Mutating a nanobody against 60S ribosomal protein L38

The target, 60S ribosomal protein L38 from Mesangiospermae: MPKQIHEIKDFLLTARRKDARSVRIKRTKDAVKFKVRCSRYLYTLCVHDTDKANKLKQSLPPGLNVQEV

The starting nanobody, numbered sequentially along its chain: QVQLVESGGGSVQPGESLRLSCQASGRGVSFDLMAWYRQAPGKQRELVARIFKNGDADYGDSAWGRFTISRDNTRNTVYLQMTSLNVEDTAVYYCNGELVDLGPTIIFGDYWGRGTQVTVSS

A model of the two together, with the target as the first chain:
């Protein structure tokens, strides 16, 4: 099920879940979209500030599979 | 310095309801995420429900359709309304609070209560 996350803090906490499997990152002209796959939900965060998006990418848990598409 | 204190556990019969509460003790605590977990004897601890500061909630498989999580941000309190209880819901229920400090170094906090027993038996 898709769910939208509105805060970077909430995305970080979601990506730290034991059932978080992977994160996909897609850069568009207006935003950087982060999607974290958990057992039940696919959570999406849109980040409009490139510097914040880059900091978020660097802050993802080290054991998590991260793919930039 | 921060303690999470669960209350509202007890013994009930199948089909009955219970409401769990968890309050953070300590001044100035503001959790970004609060949650309920449970652990039955011989099983791994599992997520029941979690709720973000903005009120968005998600639920574990065991809770879908029967349980409702809510929170009061001004009191740093989280609630779990449990309905249609059955014997498989017998477990110790744990309150969890998490926070993130987005400074130059990102810092995570993770806090757990001692748990409250819920027993469902005929």
């Amino acid at each position: 099920m898709p769910k939208q996350i509105h805060e970077i803090k909430d995305f970080l906490l979601t990506a730290r879940r034991k059932d978080a499997r992977s994160v996909r990152i897609k850069r568009t002209k207006d935003a950087v979209k982060f999607k974290v796959r958990c057992s039940r939900y696919l959570y999406t965060l849109c980040v409009h500030d490139t510097d914040k998006a880059n900091k978020l990418k660097q802050s993802l848990p080290p054991g998590l599979n991260v793919q930039e598409v | 310095q921060v303690q999470l204190v669960e209350s509202g556990g007890g013994s009930v019969q199948p089909g009955e309801s219970l409401r769990l509460s968890c309050q953070a003790s300590g001044r100035g605590v503001s959790f970004d995420l609060m949650a309920w977990y449970r652990q039955a004897p011989g099983k791994q601890r599992e997520l029941v429900a979690r709720i973000f500061k903005n009120g968005d909630a998600d639920y574990g498989d065991s809770a879908w359709g029967r349980f409702t999580i809510s929170r009061d941000n001004t009191r740093n309190t989280v609630y779990l309304q449990m309905t249609s209880l059955n014997v498989e819901d017998t477990a110790v229920y744990y309150c969890n609070g998490e926070l993130v400090d987005l400074g130059p170094t990102i810092i995570f906090g993770d806090y757990w209560g001692r748990g409250t027993q819920v027993t469902v038996s005929s």

Every structure and binding outcome here came from prediction, and nothing was measured.

1. Mutating the nanobody's phenylalanine 52 to histidine and phenylalanine 108 to isoleucine was predicted to worsen binding, so the starting design remained the current lead. Phe52 in CDR2 had rested against target Asp10, and Phe108 in CDR3 against target Leu12 and Arg16. The mutant could not be placed reliably, and neither mutation could be blamed alone.

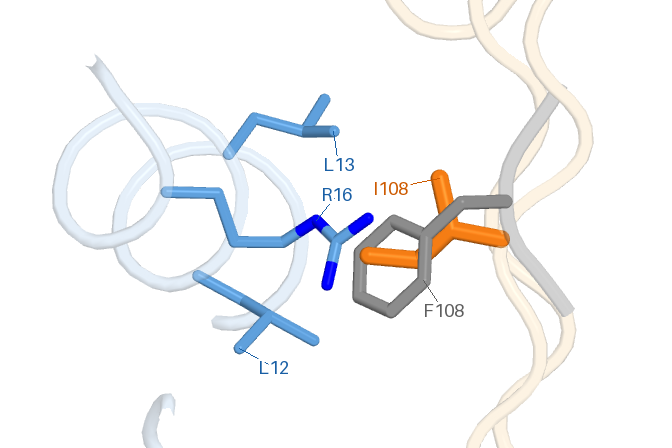
Phenylalanine 108 (gray) to isoleucine (orange), with target Leu12, Leu13 and Arg16 in blue. These views use one predicted model apiece and draw its polar contacts as dashes; the description keeps to bonds found in a majority of the models.

2. Changing asparagine 54 to serine in CDR2 left expected affinity about the same, and the mutation was not kept. Asn54 only grazed target His6 and the serine made no lasting contact, so there was probably little to lose.

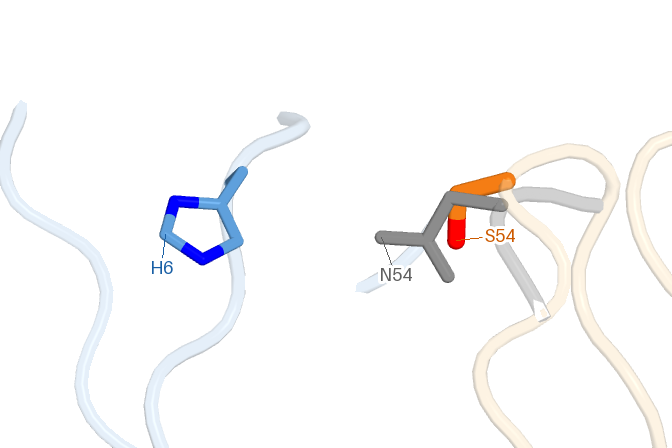
Asparagine 54 to serine, near target His6.

3. Aspartate 58 to valine, also in CDR2, was expected to reduce affinity. Asp58 had formed a salt bridge with the target's Arg17, a hydrogen bond to its Tyr43 and packing with its Tyr41. Valine can make neither polar interaction, a plausible cause, although no dependable model of the complex emerged.

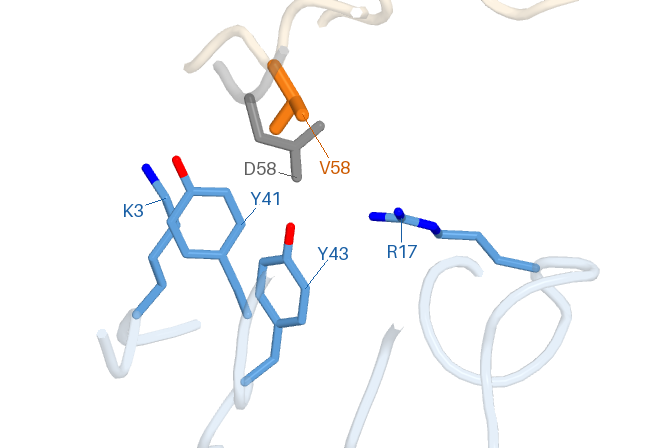
Aspartate 58 to valine, with target Lys3, Arg17, Tyr41 and Tyr43.

4. With leucine 33 to glycine in CDR1, the nanobody was predicted to bind better and became the current lead. Leu33 had packed against target Leu13, which glycine hardly reached. However, binder Phe52 now met Leu13, while Asp32 and Asp58 gained packing against target Lys9 and Tyr43, respectively, and Arg50 lost its packing with target Arg17. Removing the side chain may have let its neighbours settle closer.

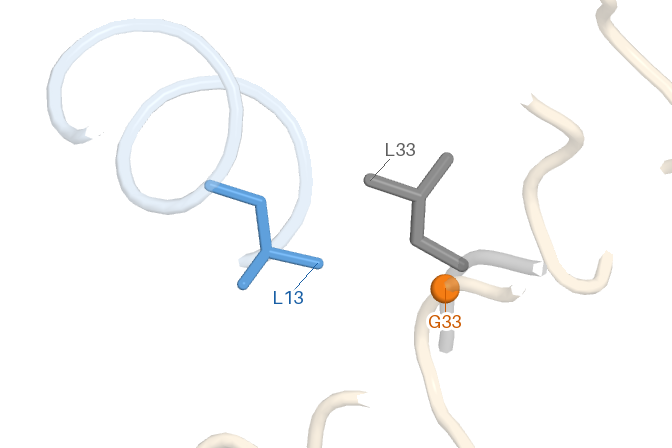
Leucine 33 to glycine, beside target Leu13.

5. Pairing aspartate 32 to glutamate with phenylalanine 52 to isoleucine reduced expected affinity. In CDR1, Asp32's salt bridge to target Lys9 disappeared, and the longer glutamate lay near the like charge of target Asp10. Ile52 kept contact with Asp10 but not with target Leu13. Hydrogen bonds to target Thr14 and Lys3 also went, and a new salt bridge from binder Asp56 to Lys3 apparently did not compensate.

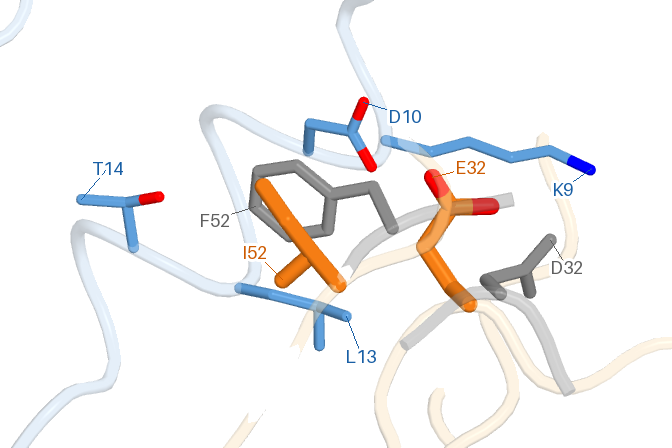
Aspartate 32 to glutamate and phenylalanine 52 to isoleucine, with target Lys9, Asp10, Leu13 and Thr14.

6. This round combined glutamate 98 to tyrosine with phenylalanine 108 to tryptophan, and predicted binding was far worse. The original CDR3 residues had covered target Leu13 (Glu98) and Leu12 and Arg16 (Phe108). Two larger side chains may have crowded that helix, but there was no trustworthy pose to check.

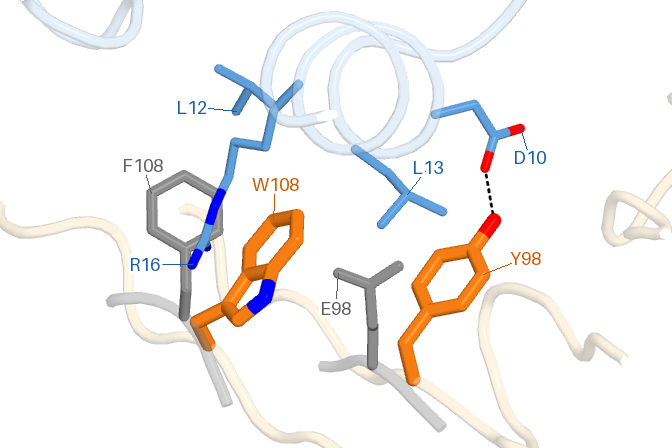
Glutamate 98 to tyrosine and phenylalanine 108 to tryptophan, with target Asp10, Leu12, Leu13 and Arg16.

7. Alanine 57 to glutamate in CDR2 was expected to lower affinity. Both residues made a backbone hydrogen bond to target Lys3, so the new side chain added no contact. Binder Phe52 lost its packing against target Leu13, which may have contributed.

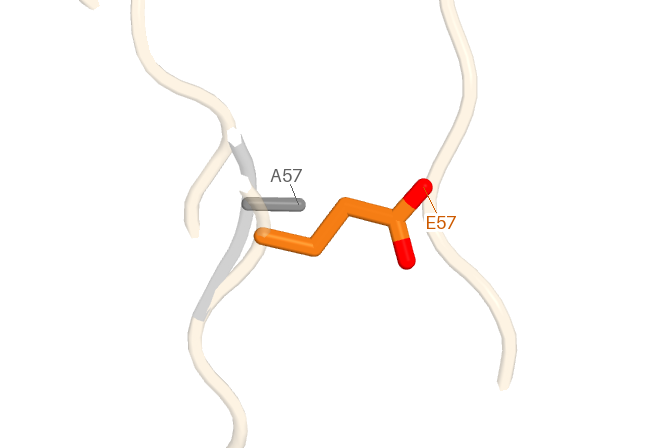
Alanine 57 to glutamate, with no target residue close enough to show.

8. Taking phenylalanine 108 to arginine gave a design predicted to bind far worse. It had no reliable placement on the target. The ring had lain against target Leu12 and Arg16, so the mutation probably sacrificed hydrophobic packing while bringing two positive charges together.

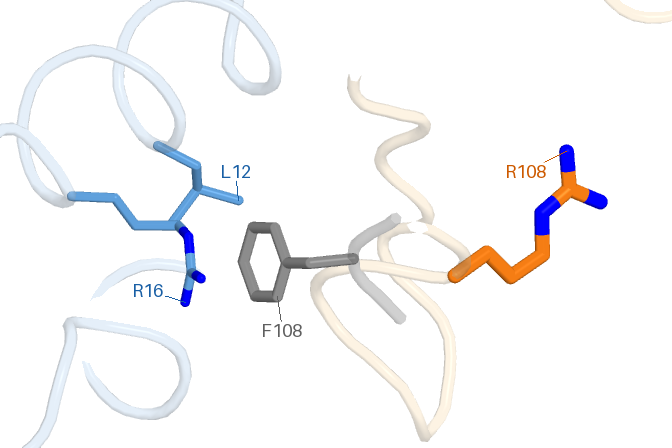
Phenylalanine 108 to arginine, with target Leu12 and Arg16.

9. Leucine 102 to proline in CDR3 reduced predicted affinity. Leucine had touched both Ile8 and Lys9 of the target, whereas proline kept Lys9 and added a backbone hydrogen bond to target Lys55. Losing Ile8, along with binder Asp32's packing against Lys9, seemingly outweighed that bond.

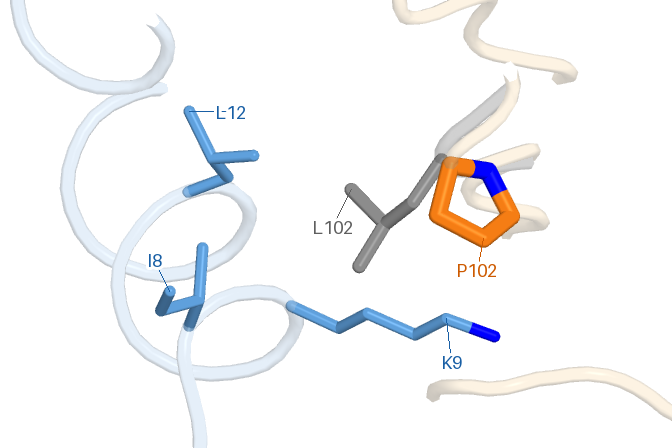
Leucine 102 to proline, with target Ile8, Lys9 and Leu12.

10. A design carrying arginine 50 to lysine and phenylalanine 108 to histidine was predicted to bind worse. In CDR2, Lys50 traded arginine's hydrogen bond to target Thr14 for packing against target Leu13 and Arg17. His108 still met target Arg16, but both it and binder Ile106 lost target Leu12. Uncovering that leucine was a plausible cost, though the two mutations were not separated.

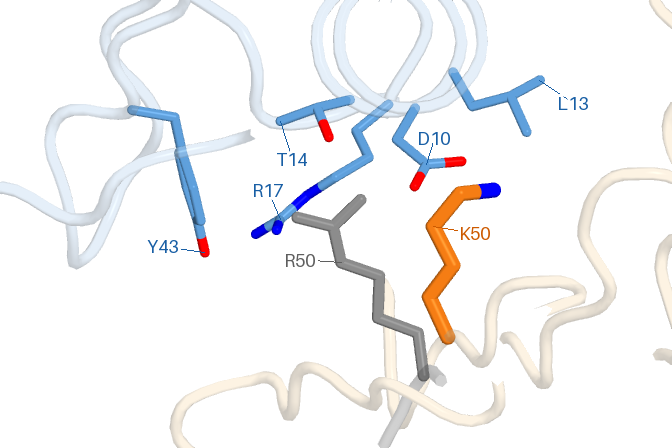
Arginine 50 to lysine, with target Asp10, Leu13, Thr14, Arg17 and Tyr43.

11. Arginine 50 to histidine was expected to enhance affinity, and it joined Gly33 in the current lead. Arg50 had hydrogen-bonded to target Thr14 but held a positive charge near target Arg17. The smaller, mostly neutral histidine packed against Arg17 instead. In the binder's framework, Leu47 also reached Arg17, and Tyr37 met target Lys18 and hydrogen-bonded to its backbone. Reduced repulsion and these contacts probably outweighed the lost bonds to target Thr14 and Lys3.

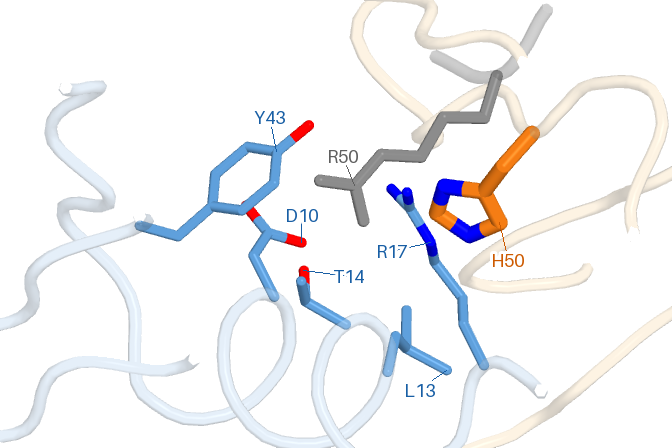
Arginine 50 to histidine, with target Asp10, Leu13, Thr14, Arg17 and Tyr43.

12. After valine 100 to threonine in CDR3, predicted affinity fell sharply. Threonine preserved the packing and backbone hydrogen bond with target Lys9 but lost target Leu13. The two side chains are similar in shape, which suggested that a hydroxyl was a poor substitute for a methyl beside that leucine.

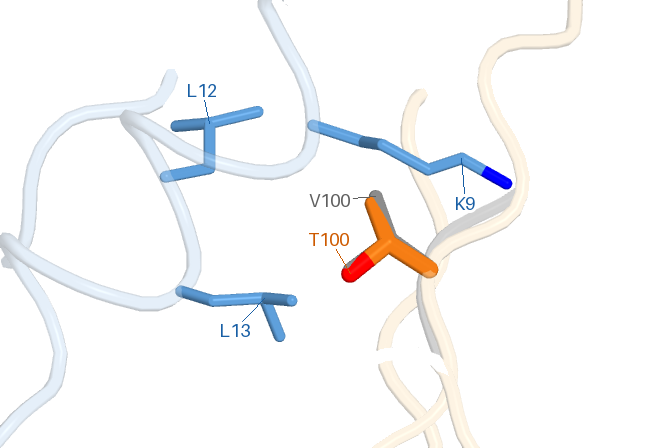
Valine 100 to threonine, with target Lys9, Leu12 and Leu13.

13. Phenylalanine 52 to serine, together with phenylalanine 108 to tryptophan, was expected to reduce affinity greatly. Ser52 only brushed target Asp10, where the ring had packed, while Trp108 retained target Leu12 and Arg16. The contacts pointed toward lost bulk at 52, but a cost from tryptophan could not be excluded.

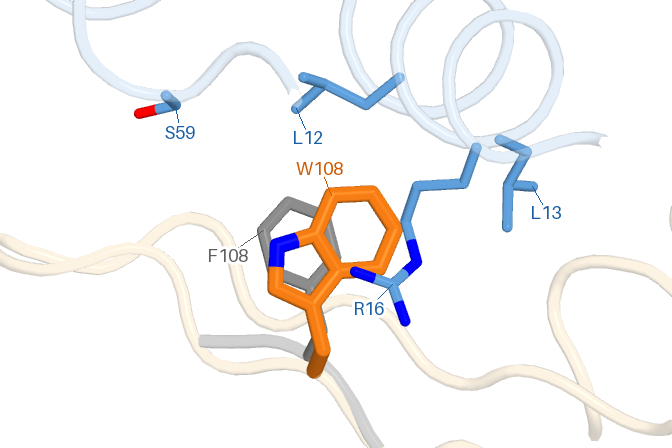
Phenylalanine 108 to tryptophan, with target Leu12, Leu13, Arg16 and Ser59.

14. Switching isoleucine 106 to leucine in CDR3 made predicted binding much worse. Ile106 had spanned target Leu12, Lys55 and Ser59, and leucine no longer reached Lys55. The position of the branch may have mattered, although that loss hardly explained so large an effect.

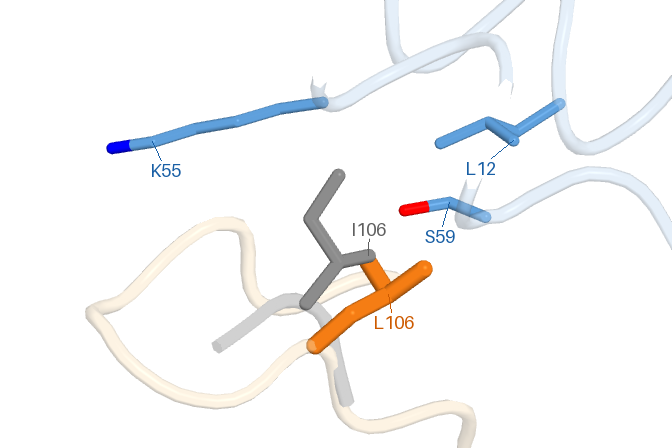
Isoleucine 106 to leucine, with target Leu12, Lys55 and Ser59.

15. The combination of phenylalanine 52 to leucine and leucine 102 to methionine was predicted to bind better, and both entered the current lead. Leu52 touched target Leu13 as well as Asp10, while Met102 kept target Ile8 and Lys9. Binder His50 gained packing with Leu13 and Asp32 with Lys9, though Val100 lost its backbone hydrogen bond to Lys9. A closer fit around Leu13 may have helped, but neither mutation was tested alone.

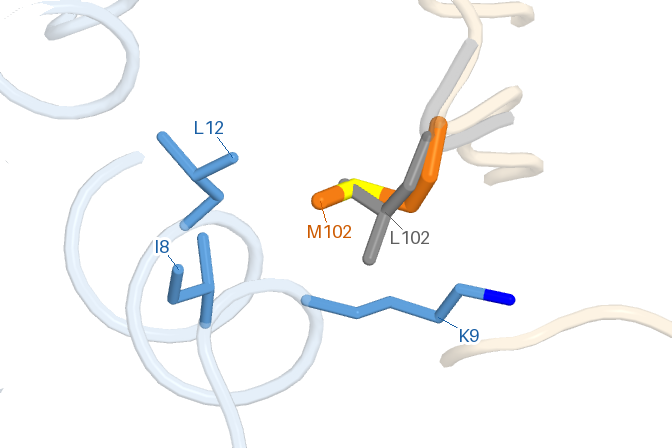
Leucine 102 to methionine, with target Ile8, Lys9 and Leu12.

16. Leucine 52 to aspartate brought a large drop in expected affinity. Leucine's contacts with target Asp10 and Leu13 vanished, and binder His50 and Leu47 came away from target Leu13 and Arg17, respectively. The carboxylate was probably repelled by Asp10 and ill suited to the hydrophobic Leu13.

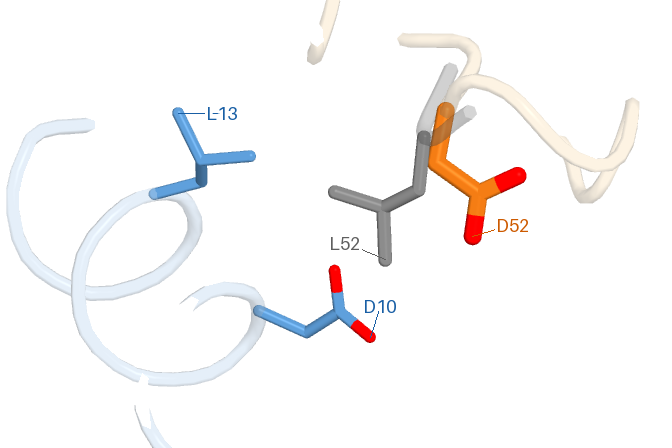
Leucine 52 to aspartate, with target Asp10 and Leu13.

17. With isoleucine 106 to proline, the nanobody was predicted to bind worse. Like leucine in round 14, proline kept target Leu12 and Ser59 but lost Lys55, again suggesting that this contact mattered. New packing between binder Met102 and Leu12 apparently did not make up for it.

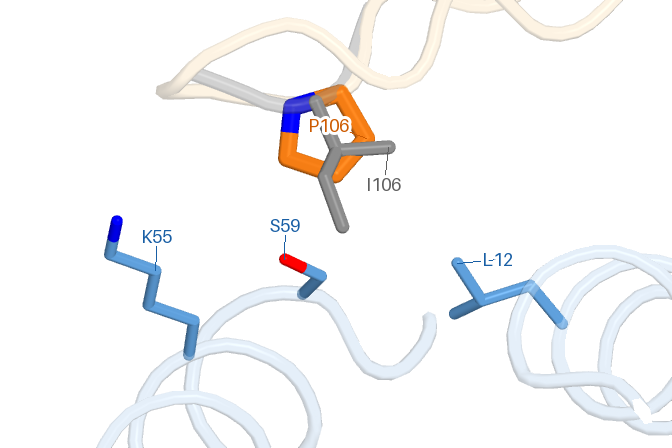
Isoleucine 106 to proline, with target Leu12, Lys55 and Ser59.

18. Aspartate 58 to glutamate was expected to reduce affinity. Glutamate kept the hydrogen bond to target Tyr43 and added packing with target Lys3 and Tyr41, but its salt bridge moved from target Arg17 to Lys3. Together with round 3, this suggested that pairing with Arg17 was what made aspartate valuable.

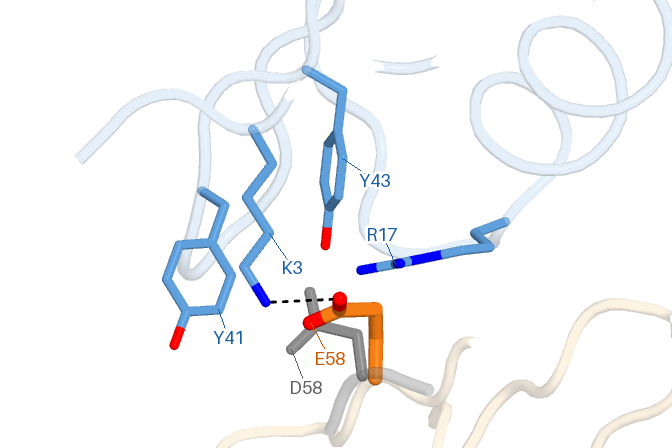
Aspartate 58 to glutamate, with target Lys3, Arg17, Tyr41 and Tyr43.

The best design overall came from round 15 and was predicted to bind far better than the start, with a confidently modelled interface. It carried leucine 33 to glycine, arginine 50 to histidine, phenylalanine 52 to leucine and leucine 102 to methionine.

Its sequence: QVQLVESGGGSVQPGESLRLSCQASGRGVSFDGMAWYRQAPGKQRELVAHILKNGDADYGDSAWGRFTISRDNTRNTVYLQMTSLNVEDTAVYYCNGELVDMGPTIIFGDYWGRGTQVTVSS

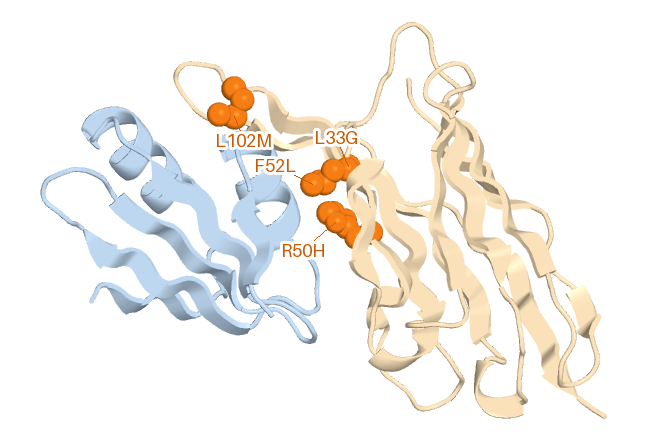
The final complex, with the target pale blue, the nanobody pale orange and the side chains that differ from the start as orange spheres.

The predictions favored closely fitting hydrophobic side chains over the target's helical Ile8, Leu12 and Leu13. On the binder, that meant leucine at 52, valine at 100, methionine or leucine at 102, isoleucine at 106 and phenylalanine at 108, with glycine at 33 apparently leaving room. Around this patch they favored acids facing the target's basic residues: binder Asp32, Asp58, Asp61 and Glu98 paired with target Lys9, Arg17, Arg40 and Arg16, respectively. Histidine at 50 suited the spot beside target Arg17, and framework Tyr37 and Leu47 extended the interface.

The changes to avoid, by these predictions, were positive charge at binder positions 50 or 108, an acid at 52 or 57, a polar group at 100, and proline at 102 or 106. Even conservative swaps at 58 and 106 lowered expected affinity, so length and branching appeared to matter alongside chemical class.